Client: The target is a DUF4087 domain-containing protein from Roseibium, possibly just one domain of it: MDGNWKIFRAAGLSVFLTGALGSGWAAAAETRCGWIQNPTPGNWWFTDADETWTIRTQGTPWEPLGMDRIGDISAGDYRKSNGNYGYGCACAEADTSIYEGEPYITAIHSFTQIPLSRCDSDPALAQ

My starting binder is a nanobody, numbered sequentially rather than by an antibody scheme: QVQLVESGGGLVQPGRSLRLSCAASGYPFSILYMAWYRQAPGKQRELVASIKHNGRTNYADSVKGRFTISRDNGKNTVYLQMNSLKPEDTAVYYCNVERFGYWGQGTQVTVSS

Co-folded model of the target and the binder:
């Protein structure tokens, strides 16, 4: 199943060789570093070099697998923006998806909060 | 909380230009995903242009080549340069923080002979 195809991300290709069922497409886990943002209760976003990903929003029944790995970001290196809510810097291994043009994190496999200076000094995150 | 204040709207003749400004406060501006939306009377609000923290932009087809979104992180401000204005561009223009859902109060743009 491990193809060497450079465009391995080609959508819709299902290859089954000898009665074996291939798997459908799933978003691959990716390591992303950037701003972990919880600006208001129940609302979580992650901003890396490429995108602002929705983790969850208030009022929806859905959240990514592994949401509990984020933990209490206010206990780490953290900036307040609204009472005890605010943002930090982190690296995460996560699955992503685009749904109706909106980018989401669908699963969190690992999450490490890191010093704010790592995001402050990264030109790919903000200027 | 994030506060957004739009300015620069007005009445202009077709073919002229306007520059809208939106000043943001209450959150680190440089990491915000900023957008301009517009709403004409009786119509749904529509995206006009957006600009990510990394400077990447997106435009509605109806404004490509005429409108330019930009940001000045030193001034916590996002701009919409609107050239070659048409009567169809008449609307209230809103500044928005994408994903977070913060909205300004809007600024009226009227393009009329």
């Amino acid at each position: 199943m491990d193809g060497n195809w450079k465009i391995f991300r080609a959508a819709g290709l299902s290859v089954f060789l000898t009665g074996a069922l291939g798997s459908g497409w799933a978003a691959a886990a990716e390591t992303r570093c950037g701003w972990i943002q919880n600006p208001t209760p129940g609302n979580w976003w992650f901003t890396d070099a490429d995108e602002t990903w929705t983790i969850r929003t208030q009022g929806t029944p859905w959240e990514p697998l592994g949401m509990d790995r984020i933990g209490d970001i206010s206990a780490g290196d953290y900036r307040k923006s609204n009472g005890n809510y605010g943002y930090g810097c982190a690296c995460a291994e996560a699955d992503t998806s685009i749904y109706e043009g909106e980018p989401y994190i669908t699963a969190i496999h690992s999450f490490t909060q890191i010093p704010l200076s790592r995001c402050d000094s990264d030109p790919a995150l903000a200027q | 909380q994030v506060q957004l204040v739009e300015s620069g709207g007005g009445l202009v003749q077709p073919g002229r230009s306007l520059r809208l400004s939106c000043a943001a406060s209450g959150y680190p501006f440089s990491i915000l995903y900023m957008a301009w939306y517009r709403q004409a009377p009786g119509k749904q609000r529509e995206l006009v242009a957006s600009i990510k923290h990394n400077g990447r932009t997106n435009y509605a087809d109806s404004v490509k080549g005429r409108f330019t979104i930009s940001r000045d992180n030193g001034k916590n401000t996002v701009y919409l340069q609107m050239n070659s204005l048409k009567p169809e561009d008449t609307a209230v223009y809103y500044c928005n923080v994408e994903r977070f859902g913060y909205w300004g109060q809007g600024t009226q743009v009227t393009v009329s002979s």

How does it sit?

Consultant: All structures and outcomes here are computed predictions, and none comes from an assay. All three binding loops meet the target. In CDR1, Tyr27 hydrogen-bonds to target Gln37, Pro28 rests on target Tyr87, and Ile31 lies against target Trp35. In CDR2, Lys52 forms a salt bridge with target Glu51, while His53, Asn54 and Arg56 hydrogen-bond to the target backbone from Asp48 to Asp50. In CDR3, Arg99 and Phe100 both lean on target Trp45.

Client: What does p.Arg99Pro do in CDR3?

Consultant: It is predicted to be strongly deleterious. Arg99 pairs with target Glu51 and Glu102, hydrogen-bonds to the Thr52 backbone, and lies along Trp45, Thr52 and Pro103. With proline, no reliable binding arrangement emerges. Losing the charge and reach may be responsible, and proline also restricts the loop's backbone.

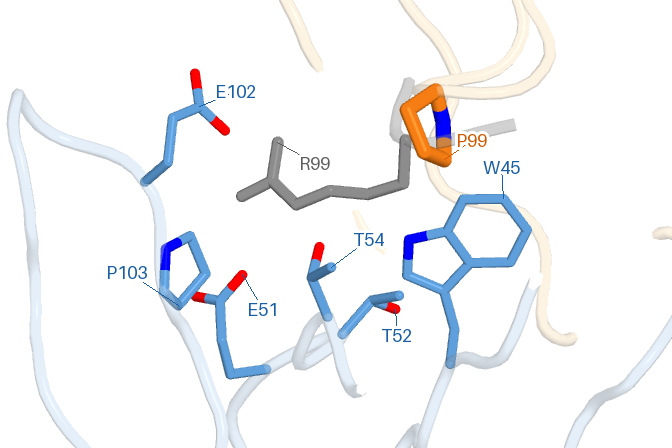
The p.Arg99Pro variant laid onto the earlier pose near target Trp45, Glu51 and Glu102, with the old side chain gray, the new one orange and target residues blue. These views use one predicted model apiece and draw its polar contacts as dashes; only those that persist from model to model count as bonds in the text.

Client: And p.Tyr27Asn, in CDR1?

Consultant: The prediction is strongly deleterious. Besides its hydrogen bond, Tyr27 fits against target Gln37, Ser81 and Tyr87, whereas the variant cannot be placed with confidence. Asparagine can form hydrogen bonds but is probably too short to span this patch.

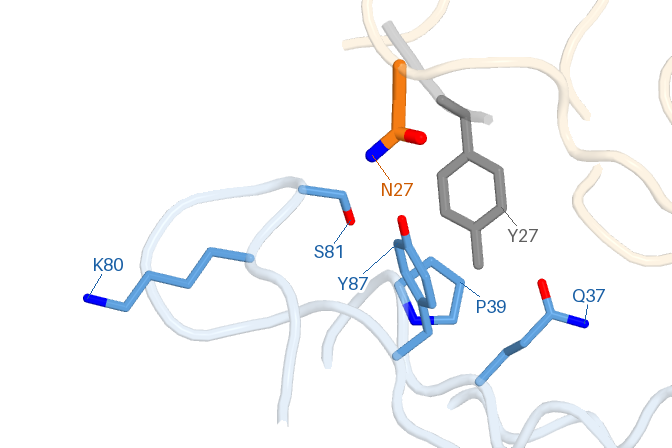
The p.Tyr27Asn variant laid onto the earlier pose, with target Gln37, Ser81 and Tyr87.

Client: How does p.Arg99His fare?

Consultant: It is predicted to be deleterious, so the starting sequence remains the working design. Again the placement is uncertain. Histidine is shorter than arginine and mostly uncharged at neutral pH, so it is unlikely to replace the salt bridges to the target's two glutamates.

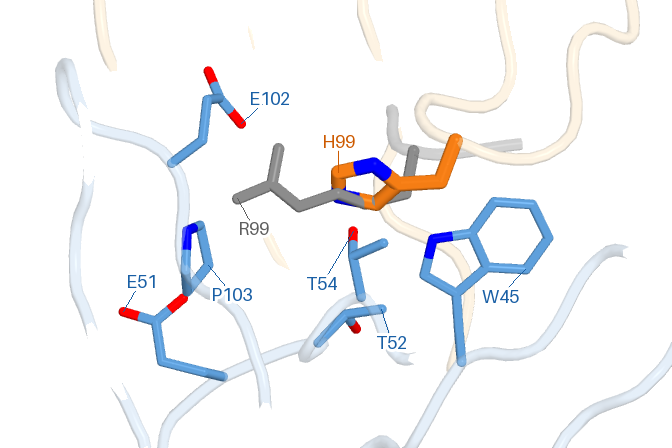
The p.Arg99His replacement with target Trp45, Glu51 and Glu102.

Client: What about p.Tyr33Glu, in CDR1?

Consultant: This replacement is predicted to be beneficial and enters the working design. Neither tyrosine nor glutamate touches the target consistently here, and binder Tyr27 and Phe100 actually stop packing against target Gln37. The contacts do not explain the gain.

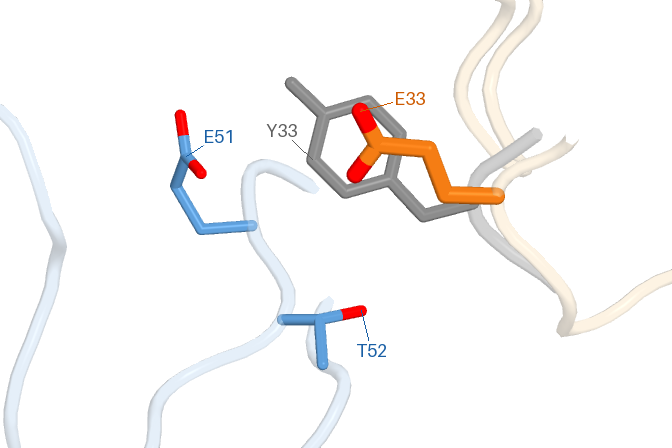
The p.Tyr33Glu replacement with target Glu51 and Thr52.

Client: Suppose we add p.Phe100Tyr in CDR3.

Consultant: That is predicted to be beneficial, and it is carried forward. Tyrosine keeps phenylalanine's contacts with target Pro39 and Trp45. Elsewhere, binder Tyr27 regains its packing on target Gln37, and binder Ile31 now reaches target Thr47 and Tyr87. The added hydroxyl has no evident partner in this variant, so the benefit may come from CDR1 settling more closely.

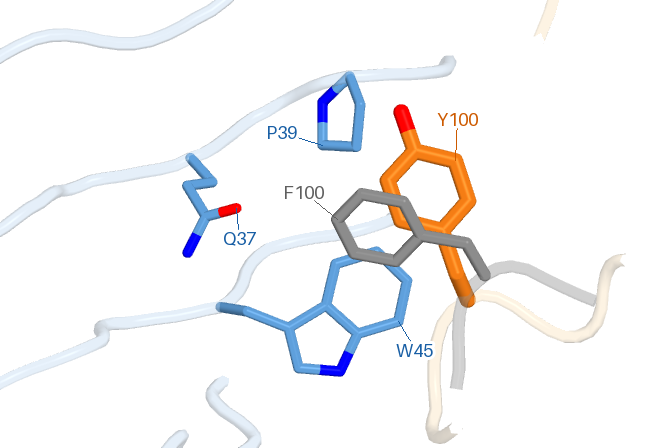
The p.Phe100Tyr replacement with target Gln37, Pro39 and Trp45.

Client: What happens with p.Pro28Thr in CDR1?

Consultant: A beneficial effect is predicted, so Thr28 joins Glu33 and Tyr100 in the working design. Proline only rests against target Tyr87. Threonine keeps that contact and hydrogen-bonds to target Arg79 and Tyr87, with a further bond from its backbone to Tyr87. Proline has neither a hydroxyl nor a backbone NH, which plausibly explains the difference.

Binder Gln1 also gains a backbone hydrogen bond with target Ser81. Around target Glu51, binder Arg56 forms a salt bridge, Arg99 gives one up, and the like charge of Glu33 is no longer close.

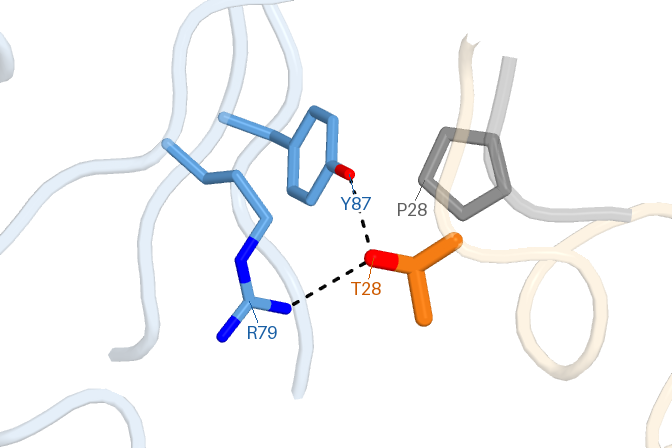
The p.Pro28Thr replacement with target Arg79 and Tyr87.

Client: How about p.Ile31Ser in the same loop?

Consultant: It is predicted to be strongly deleterious. Ile31 nestles among target Trp35, Thr47 and Tyr87, and with serine there is no dependable model of the complex. A small polar side chain probably leaves this largely aromatic patch unfilled.

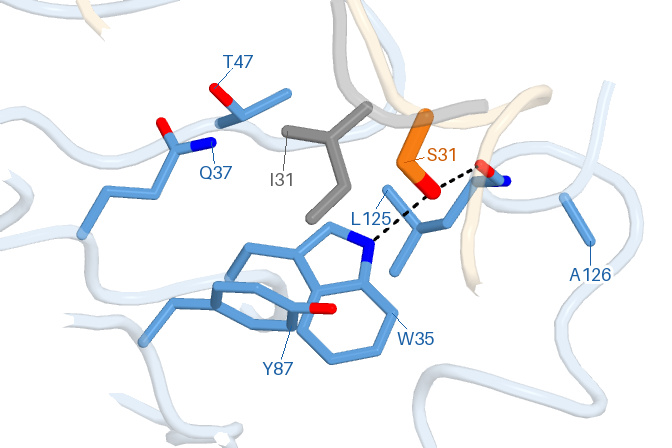
The p.Ile31Ser replacement with target Trp35, Thr47 and Tyr87.

Client: In CDR2, what does p.His53Ser do?

Consultant: This variant is predicted to be highly deleterious. His53 lies against target Thr47 and Glu51, hydrogen-bonds to the Asp48 backbone, and pairs backbone to backbone with Gln127. Serine offers only a hydrogen bond to target Thr52. The binder shifts, breaking its Tyr27 bond to target Gln37 and its Lys52 salt bridge. Histidine's combination of bulk and polarity seems to hold the loop in place.

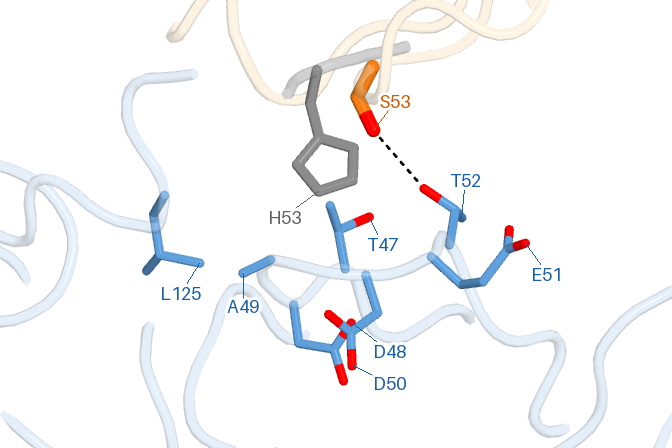
The p.His53Ser replacement with target Thr47, Asp48, Glu51 and Thr52.

Client: And its neighbour, with p.Lys52Asn?

Consultant: A large deleterious effect is predicted. Lysine's salt bridge to target Glu51 disappears, asparagine finds no lasting contact, and binder His53 loses its bond with target Gln127. This acidic target loop appears to favor a long, positively charged partner.

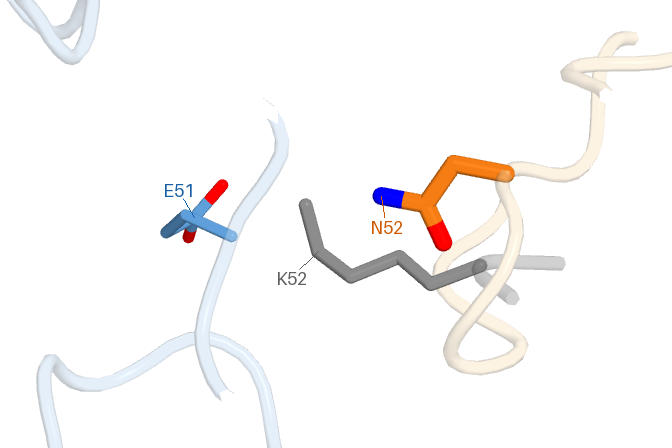
The p.Lys52Asn replacement with target Glu51.

Client: What is the prediction for p.Tyr27Ala?

Consultant: Strongly deleterious. In the working design, Tyr27 hydrogen-bonds to target Gln37 and contacts Pro39, Ser81 and Tyr87, while alanine merely grazes Tyr87. Binder Gln1, His53 and Asn54 lose hydrogen bonds too, suggesting that tyrosine helps seat even distant parts of the interface.

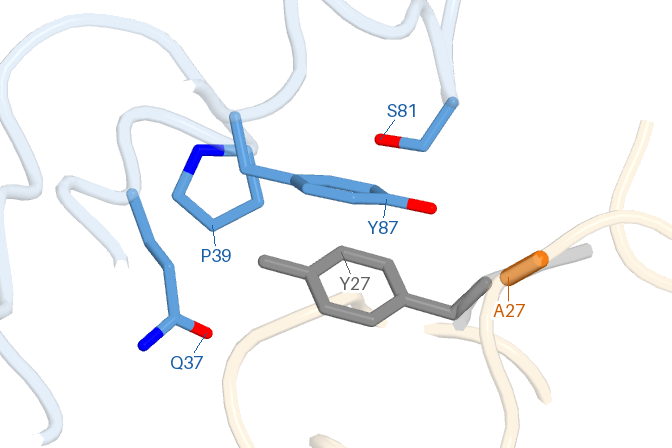
The p.Tyr27Ala replacement with target Gln37, Pro39, Ser81 and Tyr87.

Client: What about p.Tyr102Lys, at the end of CDR3?

Consultant: It is predicted to be severely deleterious. Tyr102 only brushes target Pro39 and Thr40, lysine makes no consistent contact, and binder Tyr100 stops packing against target Gln37. Such small changes hardly explain the size of the loss, though the ring might support the shape of CDR3.

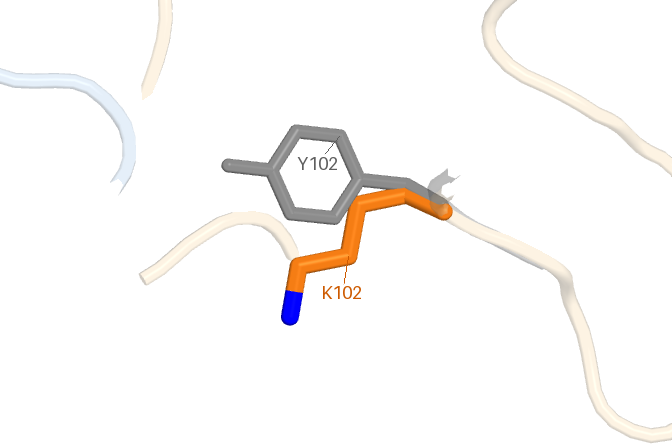
The p.Tyr102Lys replacement, with the old binder laid onto the new pose and no target residue near enough to draw.

Client: How does p.His53Val compare with the working design?

Consultant: It is predicted to be strongly deleterious. Valine keeps only histidine's contact with target Thr47 and makes neither of its hydrogen bonds. The binder moves, again losing the Tyr27 hydrogen bond and Lys52 salt bridge. Neither a small polar residue nor a nonpolar one seems able to stand in for the polar ring.

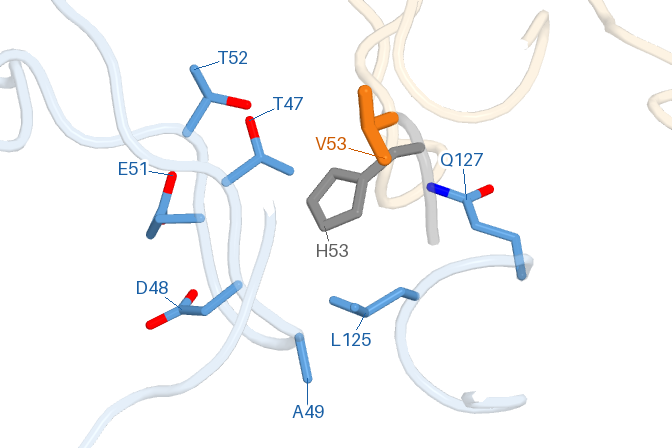
The p.His53Val replacement with target Thr47, Asp48, Glu51 and Gln127.

Client: And p.Ile31Leu?

Consultant: The predicted effect is deleterious, and large. Leucine still meets target Trp35 and Tyr87 but exchanges Thr47 for Gln37. The binder repositions, and its Thr28 loses the bond to target Arg79 and the backbone bond to Tyr87. Leucine has the same size as isoleucine but branches farther out, so shape appears to matter as well as hydrophobicity.

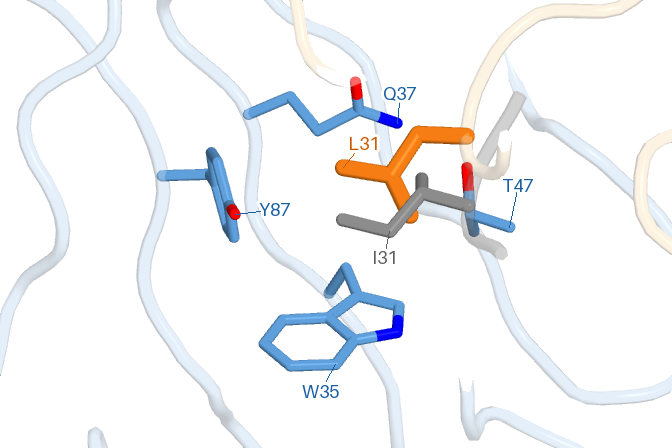
The p.Ile31Leu replacement with target Trp35, Gln37, Thr47 and Tyr87.

Client: What comes of p.Asn54Leu in CDR2?

Consultant: It is predicted to be highly deleterious. Asparagine hydrogen-bonds to the backbone of target Ala49, whereas leucine simply lies against Asp50. The binder slides, at the cost of its Tyr27 hydrogen bond and Lys52 salt bridge. The exposed target backbone probably needs a polar partner.

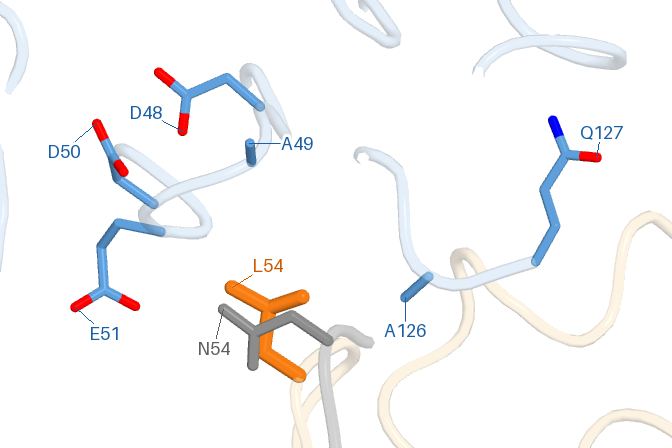
The p.Asn54Leu replacement with target Ala49 and Asp50.

Client: Where does p.Tyr27Phe land?

Consultant: It is predicted to be strongly deleterious. Removing just the hydroxyl removes the bond to target Gln37, and the ring keeps only a glancing contact with Tyr87. Binder Gln1, His53 and Asn54 lose the same bonds as with alanine. The hydroxyl therefore seems to anchor the ring.

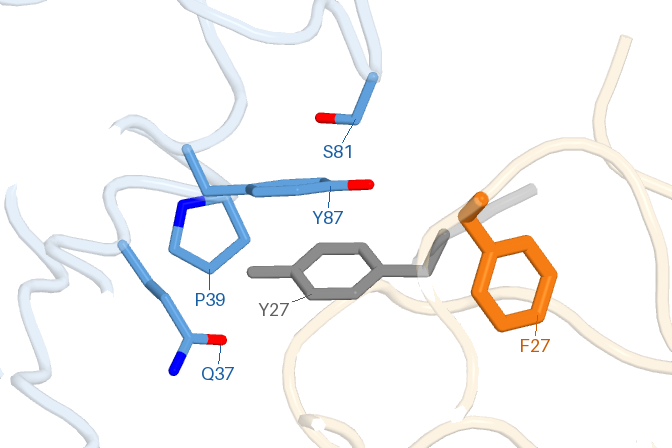
The p.Tyr27Phe replacement with target Gln37, Pro39, Ser81 and Tyr87.

Client: And p.Tyr27Trp?

Consultant: The prediction is again strongly deleterious. Tryptophan retains only the contact with target Ser81, and the binder moves, losing its Lys52 salt bridge and its His53 bond to target Asp48. All the replacements here suggest that the site needs tyrosine's ring and hydroxyl in their particular geometry.

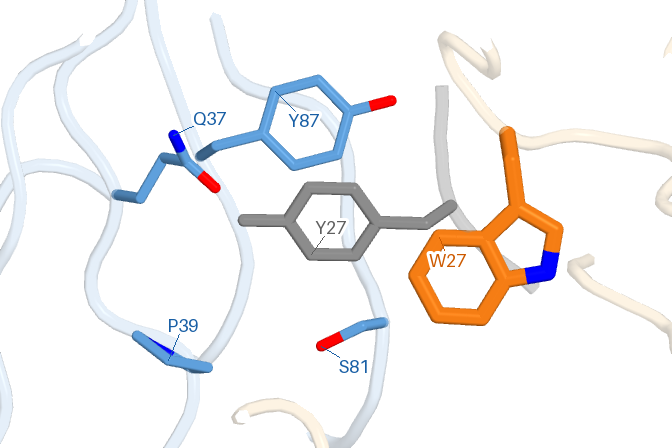
The p.Tyr27Trp replacement with target Gln37, Pro39, Ser81 and Tyr87.

Client: What does p.Tyr100Glu do?

Consultant: It is predicted to be severely deleterious. In the working design, Tyr100 hydrogen-bonds to target Gln37 and sits against Gln37 and Trp45, while glutamate touches only Pro39. Since phenylalanine also reaches Trp45, an aromatic ring probably suits this surface better than a flexible acid.

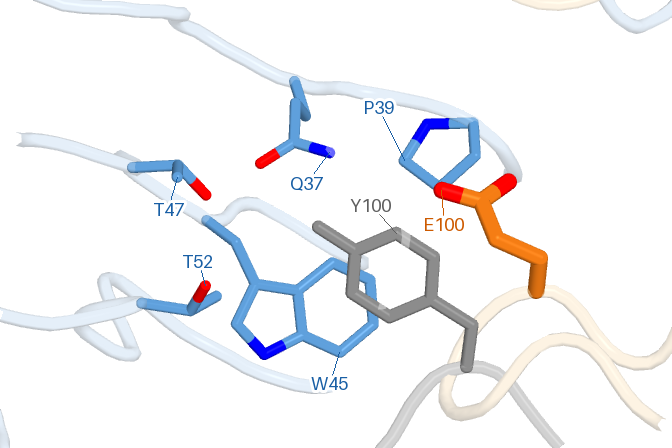
The p.Tyr100Glu replacement with target Gln37, Pro39 and Trp45.

Client: Which design is best overall?

Consultant: The one carrying p.Pro28Thr+p.Tyr33Glu+p.Phe100Tyr. It is predicted to be a large improvement on the start, with a confidently modelled interface: QVQLVESGGGLVQPGRSLRLSCAASGYTFSILEMAWYRQAPGKQRELVASIKHNGRTNYADSVKGRFTISRDNGKNTVYLQMNSLKPEDTAVYYCNVERYGYWGQGTQVTVSS

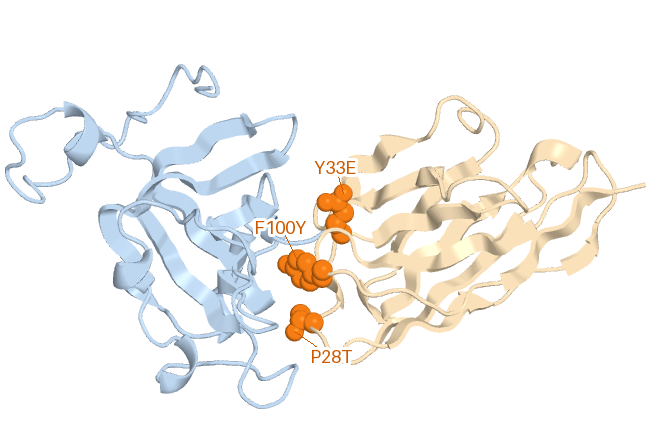
The whole final complex, with the target pale blue, the binder pale orange and side chains that differ from the start as orange spheres.

Client: So what does this target want from a binder?

Consultant: In CDR1, the predictions favor Tyr27 bonded to target Gln37, the hydrogen-bonding Thr28 beside target Arg79 and Tyr87, and the branched, hydrophobic Ile31 against target Trp35, Thr47 and Tyr87. Glu33 is preferred over tyrosine for unclear reasons.

In CDR2, they favor positive charge from Lys52 and Arg56 facing target Glu51, although Arg56 is not tested by replacement, and the polar His53 and Asn54 bonding to the target backbone. In CDR3, they favor Arg99 reaching target Glu102, an aromatic residue at 100, preferably tyrosine, against target Trp45, and keeping Tyr102.

They argue against shorter, uncharged residues at binder positions 52 and 99, small or nonpolar ones at 53, leucine at 54, and trading the rings at 100 and 102 for charges. Even conservative swaps at 27 and 31 are predicted to weaken binding greatly.